# Side-chain replacements in a nanobody against protein Jag

The surface this nanobody covers is a largely hydrophobic, helical face of protein Jag from Anthocerotibacteraceae, where aliphatic and aromatic side chains are interspersed with small polar ones. All structures here are computed, as is every verdict on whether binding rises, falls or holds; nothing is measured.

Target sequence, possibly a single domain: MTDTATTTALEGQQWLERLLQLMDLNTRVLSQALAENHNWLEIDSQMLGPEASQALLGKDGIILDSLQFLVNTHLNLDTNIPECAYTVELLGYRAQRHKELLALAEQAIQAVRATGKEYVFEPLRSAERRQLHMMLSGEQELFTFSRGKEPDRYLVLSPKADPDKGSEDSDEAP

Starting nanobody: DVQLVESGGGLVQPGGSLRLSCAASESDSEEDFFAWYRQGPGEQRELVAVIFPDGKIYYADSVKGRFTISRDNAKNMVYLLMSNLRPEDTAVYYCNRGDNGPWGQGTQVTVSS

Modelled complex:
Amino acid sequence: MTDTATTTALEGQQWLERLLQLMDLNTRVLSQALAENHNWLEIDSQMLGPEASQALLGKDGIILDSLQFLVNTHLNLDTNIPECAYTVELLGYRAQRHKELLALAEQAIQAVRATGKEYVFEPLRSAERRQLHMMLSGEQELFTFSRGKEPDRYLVLSPKADPDKGSEDSDEAP
Amino acid sequence: DVQLVESGGGLVQPGGSLRLSCAASESDSEEDFFAWYRQGPGEQRELVAVIFPDGKIYYADSVKGRFTISRDNAKNMVYLLMSNLRPEDTAVYYCNRGDNGPWGQGTQVTVSS
């Protein structure tokens, strides 16, 4: 007997498979309900092969993110059904990128604590700057803020509050 | 939250052409995809075409070679050029983007002899 969580996971799987067929990509999607309102959809990279998998990821995961937005947009059209979040994964990209961002955060913390000087992260997409900001928000006596304007906007980790102070406004997401 | 407004629909004979337009109230993000959907009488809404952030374009098999999606970022416009229209293309057409904004009202396309 399928419940609501299992049913929405299957609907997500089926719809993503149709979308991939639209893109001339013959593969399967593995679905799993992670929580009542959160489904995991994993694209089978073995059936795709390495070139199609890399193309479907896109630079910095941007195509995979687009697929995820399409899935979430389409499968939440019916407001009579509780909203469900879908995470779309390929090649372990999201898990690996999360680990990479954690390592970058730890590296920055160590650098600031050792030198007492601010650390400027390499250019990152705004979503990744936001993730790093959240990862770093628990560090005592360290401050995160962004400088510059897109596309040259950078995340900074500093032992001092932003010297470019304007007001007591809450920290701005990157 | 970008509001999308579709236009350009109408009544056309089989074999005819129409250009649908999708106006965004604001968009300067190169990270967004844009998509056209349609919903025929008694049918589920279906994806017709998508243009991804890297510029790659994909079409439903039923419209390949006949429909062309494009975008003009300077004007915040997305278009769907429909050629060689068939009665089965009759539907309300909707555009959407990668930021969960609300759907527009759509634009009706009717293809009849």

Numbering runs sequentially along each chain and follows no antibody scheme. In the starting model, the binder's Phe33 in CDR1 lies against target Ser66, Phe69 and Leu70. From CDR2, Phe52 spans target Met23, Ile63, Ser66, Leu67 and Leu70, flanked by Pro53, Asp54 and Tyr58. The binder's Asn100 and Trp103 meet the target around Thr73. Each variant is built on the best design so far and compared with it.

## D54M

Per the model, D54M probably impairs recognition of the target severely. The binder's Asp54 rests against target Ile63, which might seem a good neighbor for methionine, yet the variant cannot be placed reliably on the target. The short aspartate may fit a tight space or support the CDR2 turn. Asp54 stays.

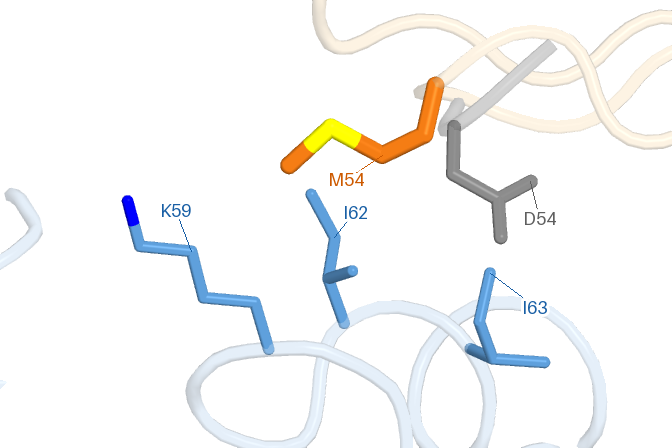
D54M laid onto the earlier pose near target Lys59, Ile62 and Ile63, with the old side chain gray, the new one orange and target residues blue. Dashes in these pictures mark polar contacts in a single prediction; the text follows the consensus of the predictions, so the two can differ.

## P53V

Modelled affinity following P53V decreases relative to the best design so far. The binder's Pro53 touches both Ile62 and Ile63 of the target, whereas valine reaches only Ile62. Both side chains are small and nonpolar, so the ring's shape or its restraint on the backbone is probably what counts. Proline is kept.

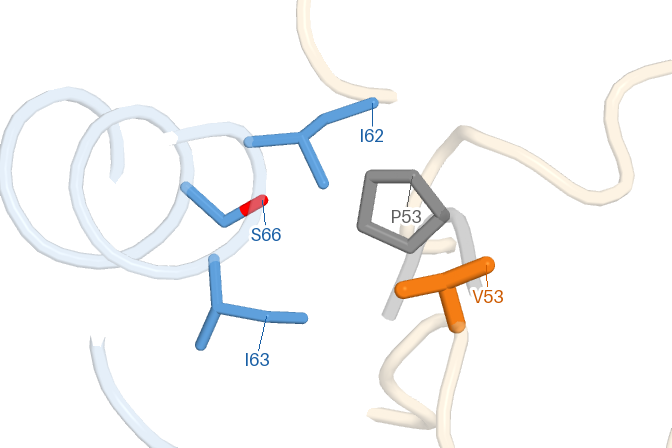
P53V beside target Ile62, Ile63 and Ser66.

## F33L/P53N

Predicted binding after F33L/P53N is tentatively reduced. Leucine at binder position 33 keeps phenylalanine's contacts with target Ser66, Phe69 and Leu70, and binder Glu31 gains one with target Arg125. Asn53, however, loses target Ile63 just as valine did. That makes the missing proline a suspect, although the leucine may also contribute. Neither replacement is retained.

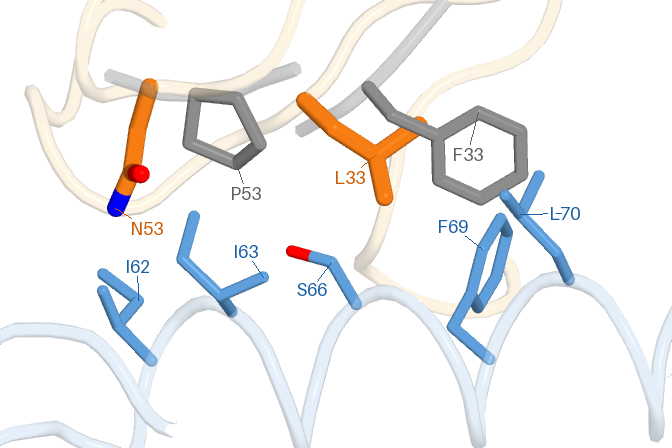
F33L/P53N with target Ile62, Ile63, Ser66, Phe69 and Leu70.

## F33H

Predicted affinity for the F33H variant stays about the same. Histidine in this CDR1 position meets the same target residues as phenylalanine and adds a hydrogen bond to target Ser66. The bond may just repay the cost of taking a more polar ring out of water. Phe33 remains for the next variant.

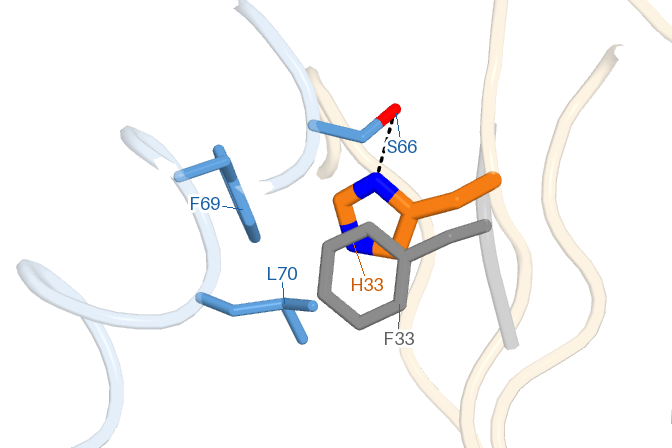
F33H against target Ser66, Phe69 and Leu70.

## N100T

Per the model, N100T probably leaves recognition intact. In CDR3, Asn100 hydrogen-bonds to target Thr73; threonine gives up that bond and leans on target Phe69. Either the two interactions are of similar value or neither matters much. The replacement is not adopted.

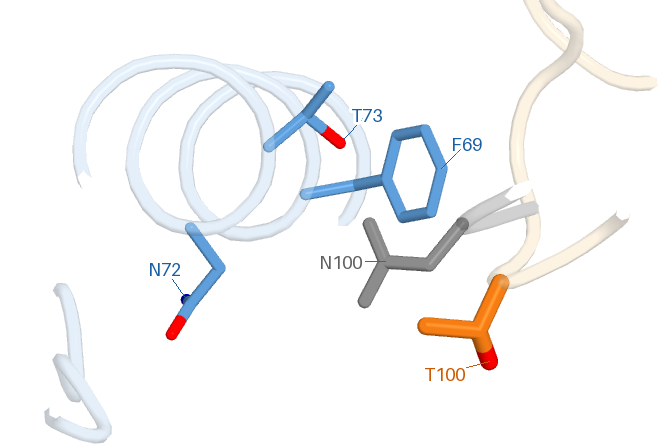
N100T near target Phe69, Asn72 and Thr73.

## F52S/Y58I

Computed affinity following F52S/Y58I decreases sharply, and the model finds no dependable binding arrangement. Two CDR2 rings go at once: Phe52 from the hydrophobic patch around target Leu67, and Tyr58 from target Met23. Serine is too small and polar to cover that patch, making it the likelier cause, but the pair does not separate the effects. Both are discarded.

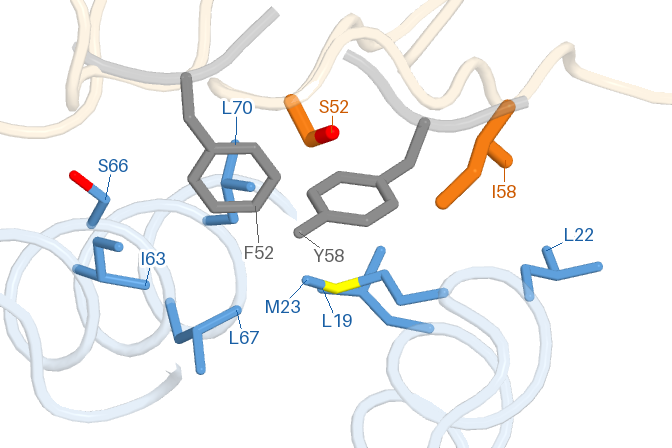
F52S/Y58I with target Leu19, Leu22, Met23, Ile63, Ser66, Leu67 and Leu70.

## D54E

Predicted binding after D54E is, tentatively, much reduced. Glutamate keeps the charge of the binder's Asp54 and adds just one methylene beside target Ile63, yet the complex becomes too uncertain to interpret. Since methionine fares similarly, negative charge alone is not enough; aspartate's length or its role in the turn seems important. Asp54 again stays.

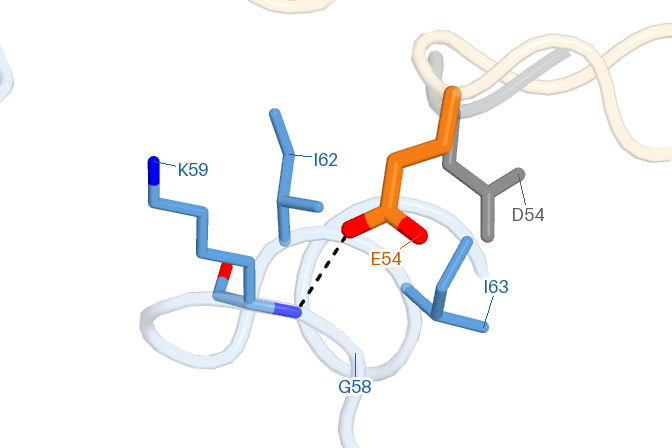
D54E near target Gly58, Lys59, Ile62 and Ile63.

## N96Y

Predicted affinity for the N96Y variant holds steady. Asn96, at the base of CDR3, only grazes target Thr73, while tyrosine lies against both Thr73 and Phe69. Binder Tyr37 also gains target Leu77, but binder Phe52 loses target Ile63. These shifts may cancel, and the variant is set aside.

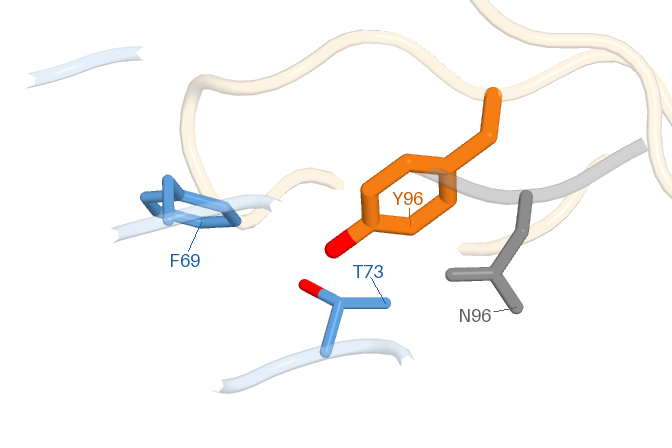
N96Y beside target Phe69 and Thr73.

## Y58G/G98N

Per the model, Y58G/G98N probably preserves recognition. Removing the binder's Tyr58 ring leaves only faint contact with target Leu22 and Met23, although binder Lys56 now reaches Met23. In CDR3, Asn98 settles against target Phe69, which glycine merely brushed. Tyr58 therefore looks dispensable, at least with this possible compensation. Neither replacement is carried forward.

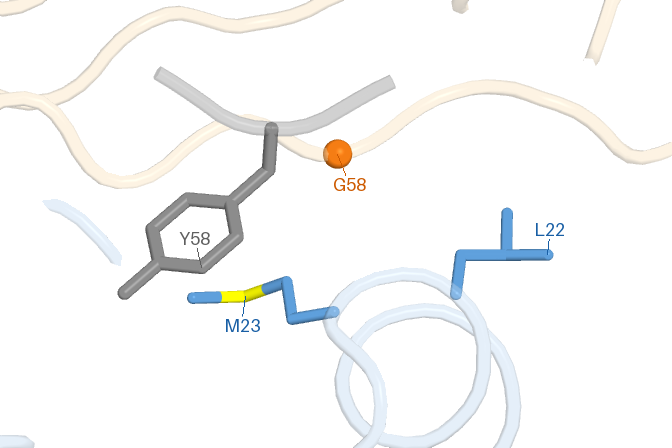
Y58G near target Leu22 and Met23.

## F52W

Modelled affinity following F52W falls steeply. The binder's Phe52 sits among target Met23, Ile63, Ser66, Leu67 and Leu70, and with tryptophan no credible placement emerges. The larger indole probably does not fit. Together with the serine-containing variant, this suggests a site closely matched to a phenyl ring, so Phe52 is kept.

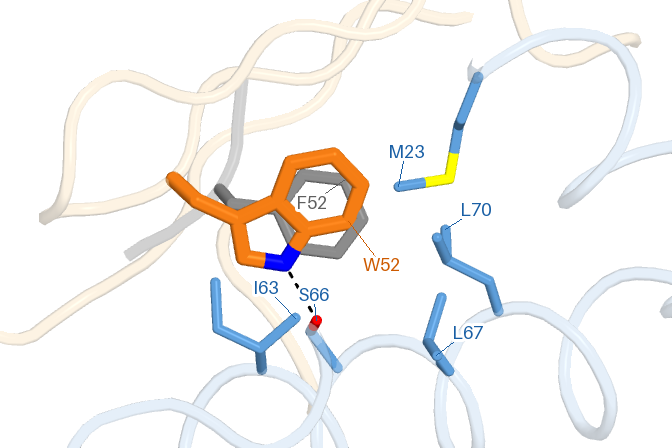
F52W among target Met23, Ile63, Ser66, Leu67 and Leu70.

## D32P

Predicted binding after D32P is tentatively improved. Asp32 in CDR1 has no lasting contact with the target. Proline nestles against target Ser66 and Phe69, and its backbone hydrogen-bonds to Ser66. A nonpolar ring plausibly suits this surface better than a carboxylate, and it may also stiffen the loop.

The surroundings shift too. Binder Glu30 gains target Arg125, though it also approaches the like-charged target Glu150, and binder Tyr37 gains target Leu77. Binder Glu31 and Phe52 lose target Ile62 and Ile63, respectively. This variant becomes the best design so far.

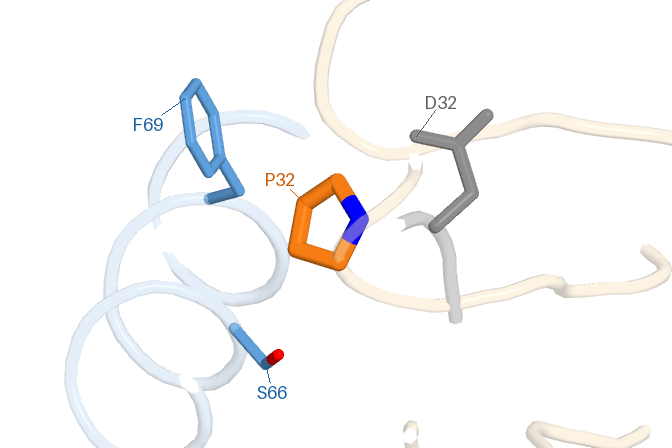
D32P against target Ser66 and Phe69.

## E30Y/G98A

Predicted affinity for the E30Y/G98A variant goes down. The binder's Glu30 lies against target Arg125 and Ser126, hydrogen-bonding to the serine's side chain and backbone. Tyrosine removes the like-charge pairing with target Glu150, touches target Ile62 and Arg125, and hydrogen-bonds to target Asp65 and Arg125, but it abandons Ser126.

Meanwhile, binder Ala98 loses glycine's faint contact with target Phe69, and binder Pro32 no longer rests on target Ser66. The losses may outweigh the new bonds, though neither replacement can be singled out. Both are dropped.

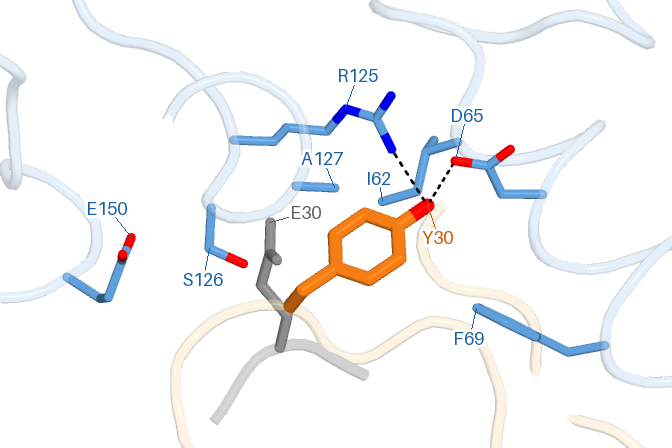
E30Y with target Ile62, Asp65, Phe69, Arg125, Ser126, Ala127 and Glu150.

## D28N/S29V

Per the model, D28N/S29V probably leaves recognition about as it is. In CDR1, Asn28 loses aspartate's contact with target Glu150, while Val29 reaches target Pro151 where serine had no stable partner. Binder Tyr37 and Pro53 slip off target Thr73 and Ile63, respectively. Parting two acids and adding a nonpolar contact brings no net gain here, so the pair is not kept.

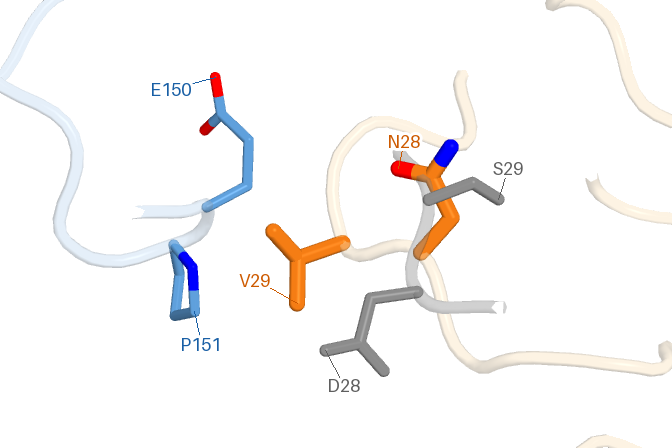
D28N/S29V near target Glu150 and Pro151, with the old binder laid onto the new pose.

## N100D

Computed affinity following N100D decreases against the best design so far. By now the binder's Asn100 has no persistent target contact, and aspartate makes none either. Elsewhere, binder Leu47 gains target Trp15 and binder Tyr37 loses target Thr73. The contacts do not explain the decline; an indirect effect of charge is possible, given that neutral threonine was tolerated earlier. Asn100 stays.

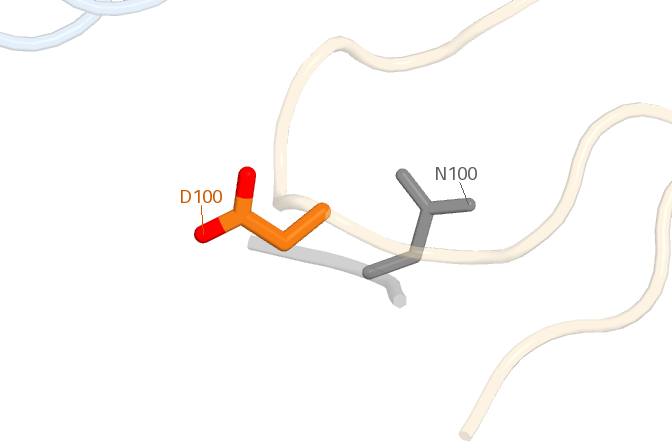
N100D, with no target residue close enough to be drawn.

## F33Y/Y58M

Predicted binding after F33Y/Y58M is tentatively improved. Binder Tyr33 keeps the ring against target Phe69 and Leu70, gives up Ser66, and hydrogen-bonds to Thr73. Binder Tyr58 touches target Leu19 and Leu22 in the preceding model, and methionine extends that coverage to Met23. A hydroxyl with a polar partner and a flexible chain on an aliphatic patch both make chemical sense, but their shares of the gain are unknown.

Binder Tyr37 also trades its contact with target Thr73 for a hydrogen bond to His74. Binder Leu47 and Phe52 gain target Trp15 and Leu70, while binder Arg45 and Trp103 lose target Leu77 and Thr73, respectively. Both replacements are carried forward.

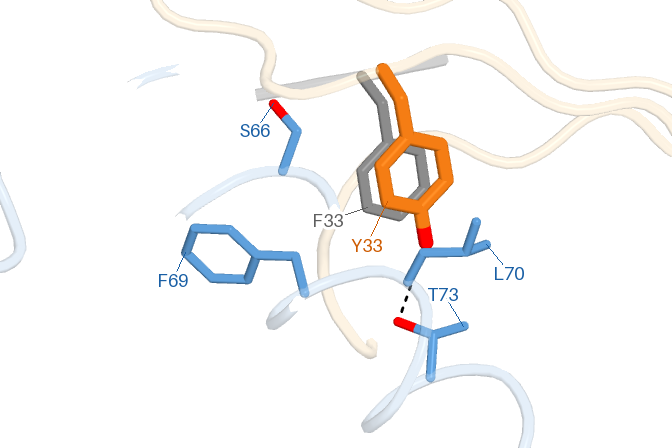
F33Y with target Ser66, Phe69, Leu70 and Thr73.

## S29R

Predicted affinity for the S29R variant is essentially unchanged. Arginine in CDR1 could in principle pair with target Glu150, but like serine it forms no stable target contact. Binder Phe52 also loses target Leu70, with no evident overall cost. Ser29 is retained.

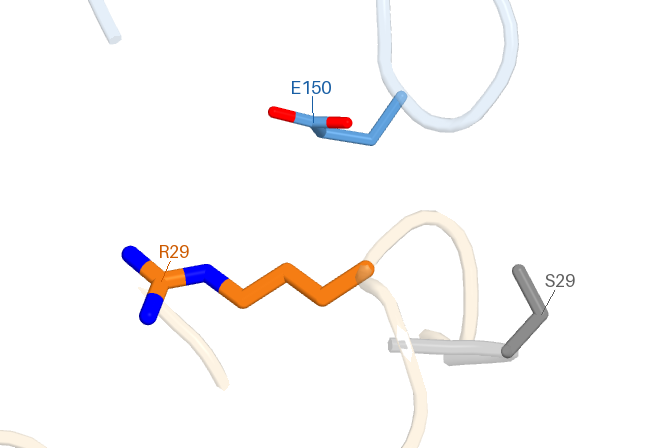
S29R and target Glu150, with the old binder laid onto the new pose.

## The resulting design

The best design overall is D32P/F33Y/Y58M. It is predicted to bind far better than the starting nanobody, with moderate confidence in the modelled interface.

Final sequence: DVQLVESGGGLVQPGGSLRLSCAASESDSEEPYFAWYRQGPGEQRELVAVIFPDGKIMYADSVKGRFTISRDNAKNMVYLLMSNLRPEDTAVYYCNRGDNGPWGQGTQVTVSS

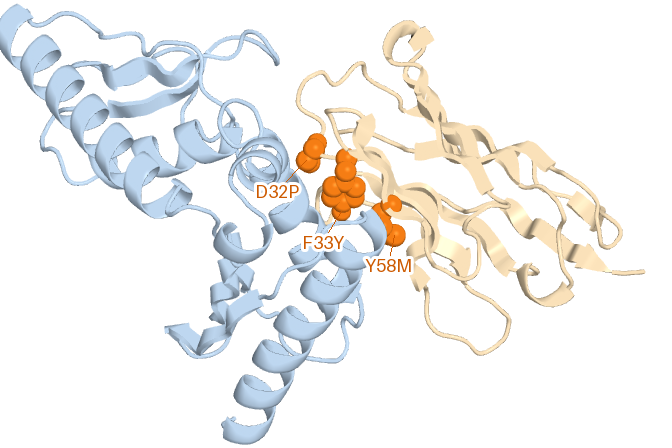
The whole final complex, with the target pale blue, the binder pale orange and side chains that differ from the start as orange spheres.

## What this target wants from a binder

The predictions favor a closely fitted CDR2: Phe52 on target Met23, Ser66, Leu67 and Leu70, Pro53 across target Ile62 and Ile63, and a short Asp54 beside Ile63. Binder Val50 adds contact with target Leu70. Position 58 is more forgiving, with methionine covering target Leu19, Leu22 and Met23.

In CDR1, they favor proline at 32, which may act partly through loop shape, since its direct contacts are not prominent in the final model. Position 33 suits an aromatic ring over target Phe69 and Leu70, and tyrosine can also reach Thr73.

The framework completes the modelled interface. Binder Leu47 and Trp103 meet target Trp15 and Leu77, binder Tyr37 hydrogen-bonds to target His74, and binder Asp61 forms a salt bridge with target Arg18. From CDR2, Lys56 touches target Met23 and hydrogen-bonds to the backbone of target Ala55.

The predictions argue against resizing the binder's Phe52, lengthening Asp54, replacing Pro53, putting aspartate at 100, or combining E30Y with G98A. Extra contacts from binder positions 29, 96 and 98 bring no net predicted gain in the variants tried, so preserving the fit on the helical face comes first.